User: The target is a YlxR domain-containing protein from Actinomycetes.

Target sequence: MRTCVGCRNRGERHRLLRVVAAQLRQGQRTVVPDPAATQPGRGAWIHLSEQCVERAERRRAFLRALRIQGPVSTTPVREYVRALASVSTPTKTEWDTSDGHAMSSQR

Starting nanobody, numbered sequentially along the chain: QLQLVESGGGLVQAGGSMRLSCAASGSITNDYIGWHRQAPGKQRELVAAIILRSAWYDDSVKGRFTISRDNTKNTVYLQMNSLKVEDTAVYYCARSDPRRLGEEYWGQGTQVTVSS

Co-folded model of the target and the binder:
């Protein structure tokens, strides 16, 4: 069990993404996914949701959890979460009932 | 099951360039793909990784290596420039499925040898 740095709720390891500090090609510090949890060093854990990523960014939780300083990019983590959403993007035949368009509730 | 096949390794002189390929048997458009390497007597280390349009690198290869992806060919590349003897290793590509955290698919590896 690990604690999400975004929402501070505990979650099972397979539902949380581990992230670590790394470099972009230009040398800028960045927070990057470690989905198999195999990279050495200090890590942080976060839910695969844009809400949790935004919350962690707003609270500077990545900096604190990873014990790093200064400005940091979190774009790779956002893109990892977005890649999950892109794979799950509904088609016309896969209506999601969460948007108030409940297909069967009209009668 | 997704299969990954690395190619492009071989012998190269220090200062030279080489491009590795990782061909996948299926779509990798939204996958997290990484290149790892393992030198003799060392632990395997992530060298570069890509998700969508984001790429990042280990400090030891900063400015010298470029990861890229061709989704029409289901192939990920690692362009290696300014090669050093320290880059000698077996290079592996790995795919992580965002829907199943903790699961990885690995290729069999390709040897890169940099001679001085």
């Amino acid at each position: 069990m690990r604690t999400c740095v975004g929402c501070r709720n505990r979650g099972e390891r397979h539902r949380l993404l581990r992230v670590v500090a790394a470099q972009l090609r230009q040398g800028q510090r960045t927070v990057v996914p470690d989905p198999a949890a195999t990279q050495p060093g200090r890590g942080a854990w976060i839910h695969l949701s844009e809400q949790c990523v935004e919350r962690a960014e707003r609270r500077r939780a990545f900096l604190r959890a990873l014990r790093i300083q200064g400005p940091v990019s979190t774009t790779p983590v956002r893109e990892y979460v977005r890649a999950l959403a892109s794979v799950s993007t509904p088609t016309k035949t896969e209506w999601d009932t969460s948007d108030g368009h409940a297909m069967s509730s009209q009668r | 099951q997704l299969q990954l096949v690395e190619s492009g390794g071989g012998l190269v002189q220090a200062g030279g360039s080489m491009r590795l390929s990782c061909a996948a048997s299926g779509s990798i458009t939204n996958d997290y793909i990484g290149w790892h390497r393992q030198a003799p007597g060392k632990q395997r280390e992530l060298v570069a990784a890509i998700i969508l349009r984001s790429a990042w690198y280990d400090d030891s290869v900063k400015g010298r290596f470029t990861i890229s992806r061709d989704n029409t060919k289901n192939t990920v590349y690692l362009q290696m420039n300014s090669l050093k003897v320290e880059d000698t290793a077996v290079y592996y590509c790995a795919r992580s499925d965002p829907r199943r955290l903790g699961e990885e698919y690995w290729g069999q590896g390709t040897q890169v040898t940099v001679s001085s």

Advisor: Every structure and binding outcome here is predicted rather than measured.

User: Is the G102L variant a stronger or weaker binder than the starting design?

Advisor: Weaker, by prediction, so the starting design remains the incumbent. In CDR3, G102 forms a backbone hydrogen bond with target P35. Leucine loses it and packs against target L17, P35, L48 and Y80, while binder L101 loses target R15, L16 and L17. The neighbouring leucines may compete for one patch.

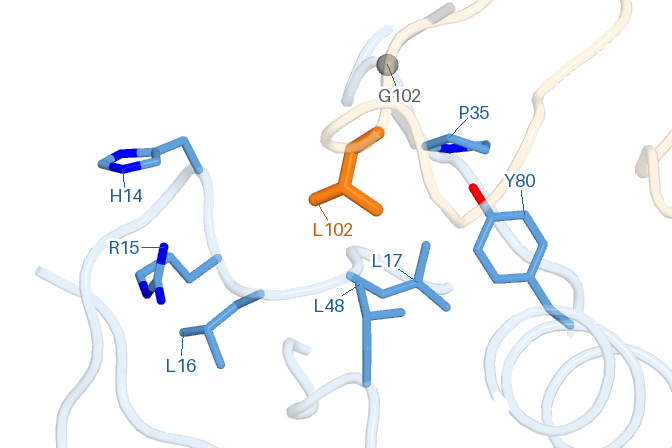
G102L beside target L17, P35, L48 and Y80, with the old side chain gray, the new one orange and target residues blue. These views use one predicted model apiece and draw its polar contacts as dashes; the description keeps to bonds found in a majority of the models.

User: Would I51E with L101W bind better or worse than the incumbent?

Advisor: Far worse, as modelled. Binder I51 rests against target E79, Y80 and A83, and binder L101 sits among target L16, L17, P35, L48 and Y80. The variant cannot be placed reliably. Charge repulsion from E79 or crowding by tryptophan could be responsible.

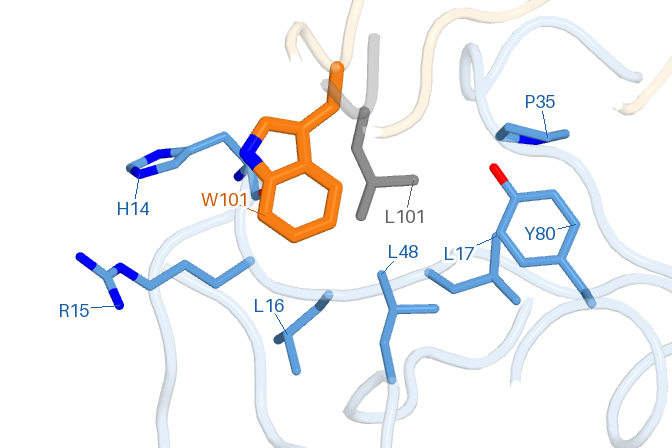
L101W laid onto the earlier pose, near target L16, L17, P35, L48 and Y80.

User: What's the binding outcome of Y57W?

Advisor: A predicted improvement, making this the incumbent. In CDR2, Y57 touches target R25 and shares a backbone hydrogen bond with target Q23. Tryptophan only grazes target L24, and binder Y32 loses its hydrogen bond to target P33. These contacts don't explain the gain.

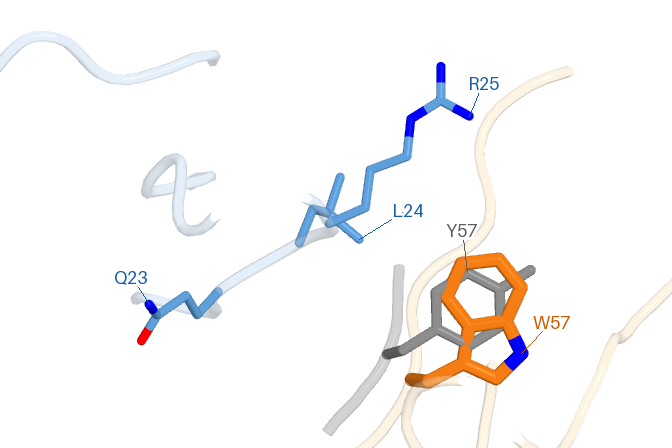
Y57W beside target Q23, L24 and R25.

User: Does adding E104M make a stronger or weaker binder?

Advisor: Stronger in the prediction, so it is carried forward with Y57W. This CDR3 position keeps target A36 and adds P35, nonpolar loop residues that plausibly suit methionine better than a charged glutamate. The pose shifts, bringing binder L52 against target V87 and letting binder N30 hydrogen-bond to that residue's backbone.

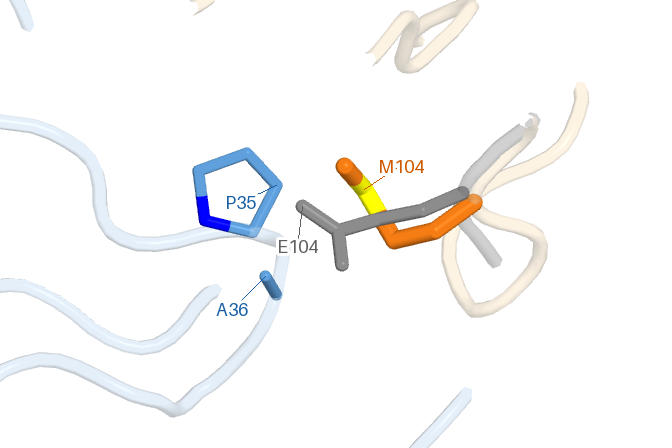
E104M near target P35 and A36, with the old binder laid onto the new pose.

User: Would W56K bind better or worse?

Advisor: It is expected to bind far worse. W56 in CDR2 covers target V32, P33 and P76, and with lysine no dependable pose emerges. A flexible, charged chain is probably a poor substitute for a broad ring on this hydrophobic surface.

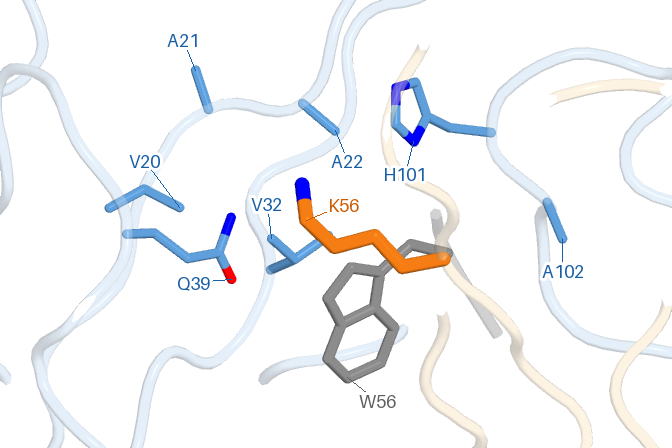
W56K laid onto the earlier pose, with target V20, A21, A22 and V32.

User: What comes of I51Y together with P98L?

Advisor: A large reduction in predicted binding. Binder I51 meets target E79 and Y80, while binder P98 meets Y80, A83 and L84 on the same target helix. The variant's placement is uncertain. Larger side chains may crowd the helix, but neither change can be blamed individually.

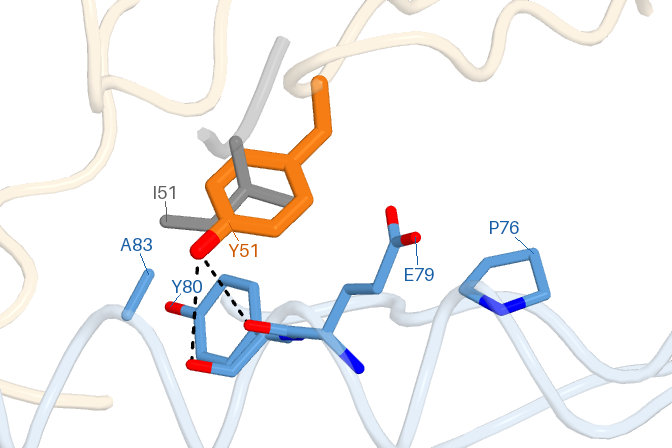
I51Y beside target P76, E79, Y80 and A83.

User: Is I51L with L52K stronger or weaker than the incumbent?

Advisor: Weaker, as computed. Binder L51 keeps target E79 and Y80 and adds P76. Binder L52 spans target E79, R82, A83, V87 and T89, whereas lysine retains only E79, without a salt bridge. The pose moves, and binder N30 and R53 lose hydrogen bonds. Reduced packing along the helix may contribute, though the changes aren't separated.

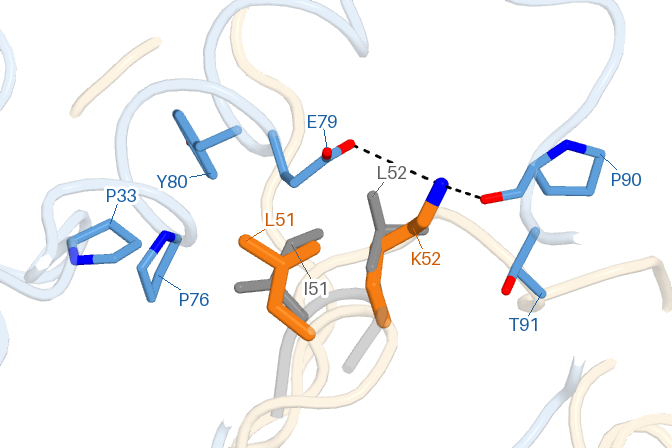
I51L and L52K near target P76, E79 and Y80, with the old binder laid onto the new pose.

User: Would I51V alone bind better or worse?

Advisor: Neither; the prediction is about the same, and I51 stays. The smaller valine still reaches target E79 and Y80. As the pose shifts, binder L101 and G102 gain backbone hydrogen bonds with target H14 and P35, while binder L52 loses target R82 and V87. Gains and losses may cancel.

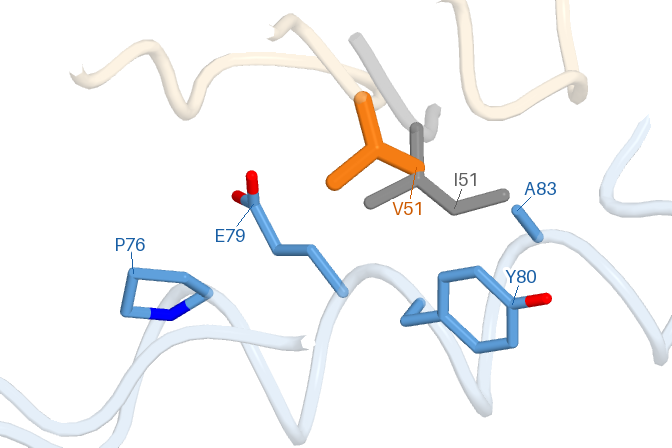
I51V beside target P76, E79, Y80 and A83.

User: What's the binding outcome of R53Q?

Advisor: No meaningful shift is predicted, so R53 stays. Glutamine preserves this CDR2 residue's backbone hydrogen bond to target E79 and its packing against target P90, suggesting that the positive charge is dispensable.

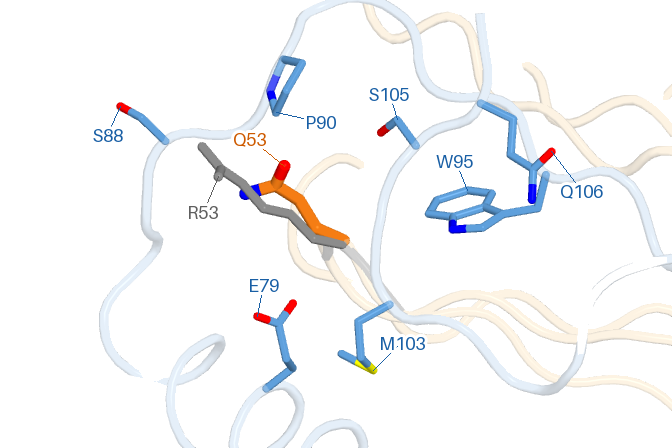
R53Q near target E79, S88 and P90.

User: Is R53K a stronger or weaker binder?

Advisor: Weaker, by prediction. Lysine keeps the bond to target E79 but loses P90, and in the shifted pose binder N30 and L52 give up contacts with target V87. Since glutamine is tolerated, preserving the packing seems to matter more than preserving the charge.

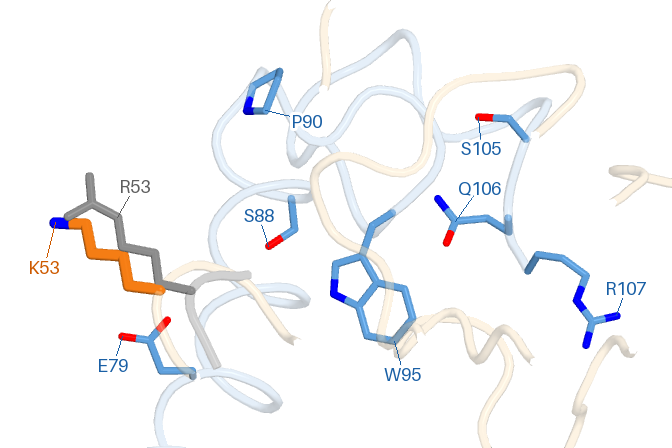
R53K near target E79, S88 and P90.

User: Would P98W with R99Y bind better or worse?

Advisor: Far worse, as modelled. In CDR3, P98 lies against target Y80, A83 and L84, and R99 hydrogen-bonds to target S86 and the backbone of target L84. No trustworthy pose results for the variant. The aromatic rings may be too bulky here, though either change could be responsible.

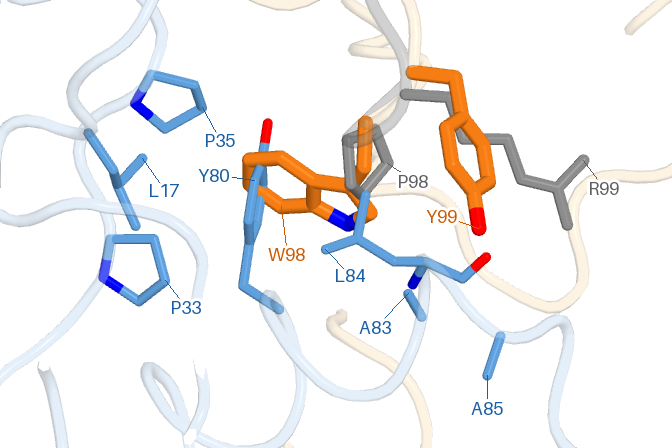
P98W and R99Y laid onto the earlier pose, near target Y80, A83 and L84.

User: What do I51M and G102S do together?

Advisor: They reduce predicted binding. Methionine keeps target E79 and Y80, and serine settles against target H14, which glycine only brushes. Binder H36 gains a hydrogen bond to target T38, but binder N30 loses its contact with target S86 and its bond to V87. Those losses may matter, but can't be assigned to either change.

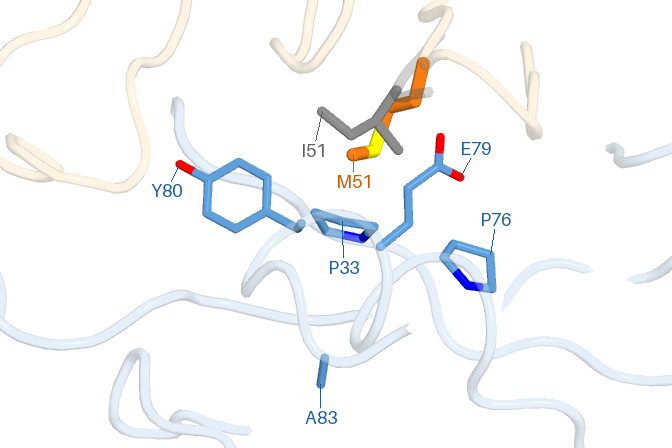
I51M beside target P33, P76, E79, Y80 and A83.

User: Is S54Y stronger or weaker than the incumbent?

Advisor: Weaker, as computed. S54 in CDR2 touches target P76; tyrosine keeps that and adds packing and a hydrogen bond with target E79. However, the binder adopts a different pose, so accommodating the ring may cost more than the local contacts return.

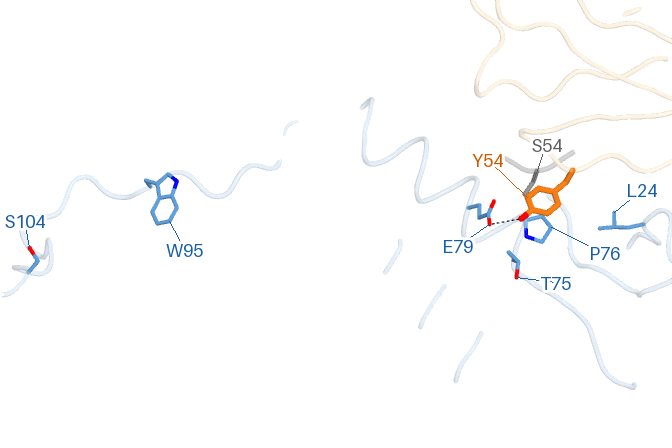
S54Y near target T75, P76 and E79.

User: Would P98V with G102Y bind better or worse?

Advisor: Better in the prediction, and both join the incumbent. Valine touches target Y80, A83 and L84, as proline does. Where glycine only skims target H14, tyrosine packs against target R13, H14, A36 and A37, hydrogen-bonds to the backbones of R13 and L16, and pairs its own backbone with that of P35. The pose also shifts. Tyrosine has the richer new contacts, but this variant doesn't isolate its contribution.

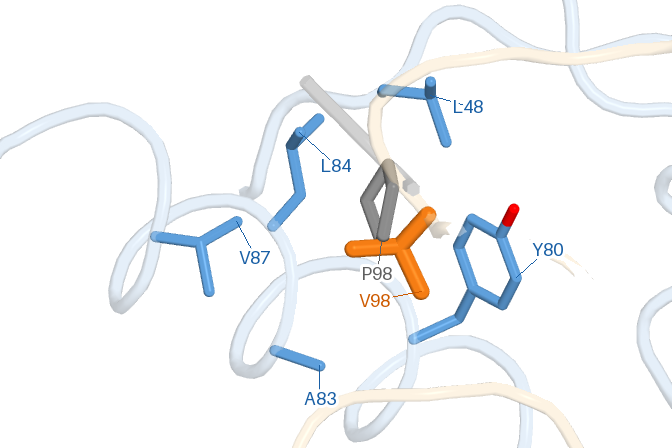
P98V beside target Y80, A83 and L84.

User: What's the binding outcome of W57E?

Advisor: No meaningful shift is expected, so W57 stays. Tryptophan now lies against target L24 and R25, and glutamate trades that packing for a salt bridge with R25. This target strand appears to accept either kind of interaction.

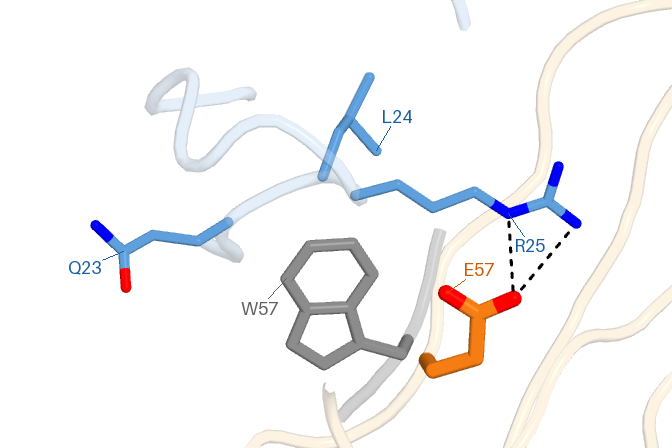
W57E beside target Q23, L24 and R25.

User: Is Y102K a stronger or weaker binder?

Advisor: Far weaker, by prediction. Lysine hardly reaches target H14, the tyrosine's hydrogen bonds and packing disappear, and the pose shifts. This supports an anchoring role for binder Y102. A positive charge may also be unwelcome near target R13 and R15.

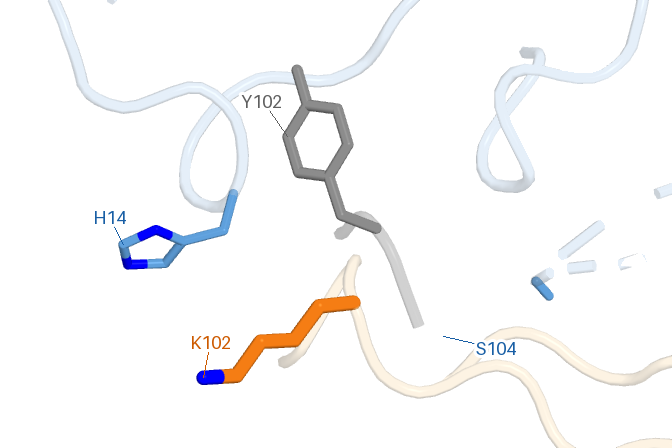
Y102K near target H14 and S104, with the old binder laid onto the new pose.

User: Would Y102M with M104Y bind better or worse?

Advisor: Worse, as modelled. Binder M102 keeps target R13, H14 and A37 and the backbone bond with P35, but loses A36 and the hydrogen bonds to R13 and L16. Binder Y104 touches target A36, as M104 does. The missing bonds are a plausible cause, though M104Y may contribute.

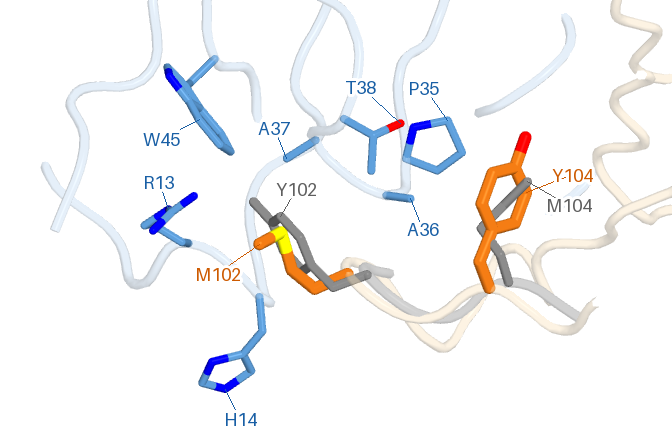
Y102M and M104Y near target R13, H14, P35, A36 and A37.

User: Which design comes out best overall?

Advisor: The one carrying Y57W, P98V, G102Y and M104 from the E104M change. It is predicted to bind far better than the start, with a confidently modelled interface.

Its sequence: QLQLVESGGGLVQAGGSMRLSCAASGSITNDYIGWHRQAPGKQRELVAAIILRSAWWDDSVKGRFTISRDNTKNTVYLQMNSLKVEDTAVYYCARSDVRRLYEMYWGQGTQVTVSS

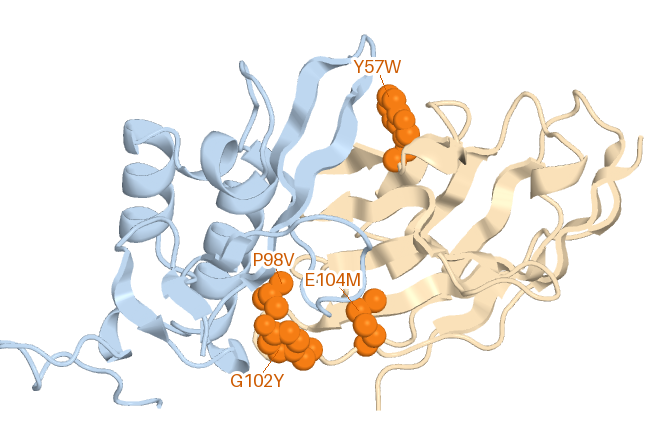
The final complex, with the target pale blue, the binder pale orange and side chains that differ from the start as orange spheres.

User: What does this target want from a binder?

Advisor: The predictions favor compact nonpolar side chains against the target helix around Y80: isoleucine or valine at binder position 51, leucine at 52, and valine or proline at 98. They also favor binder W56 over target V32, P33 and P76. In CDR3, L101 occupies the hydrophobic patch around target L17 and L48, tyrosine at 102 combines packing with hydrogen bonds to the target backbone, and methionine is preferred to glutamate at 104.

Binder position 57 accepts tryptophan or glutamate, and 53 accepts arginine or glutamine. The predictions disfavor lysine at 53, 56 or 102, tyrosine at 54 and leucine at 102. Charged or bulky replacements at 51, 52, 98, 99 and 101 also look risky, though that evidence comes only from paired changes.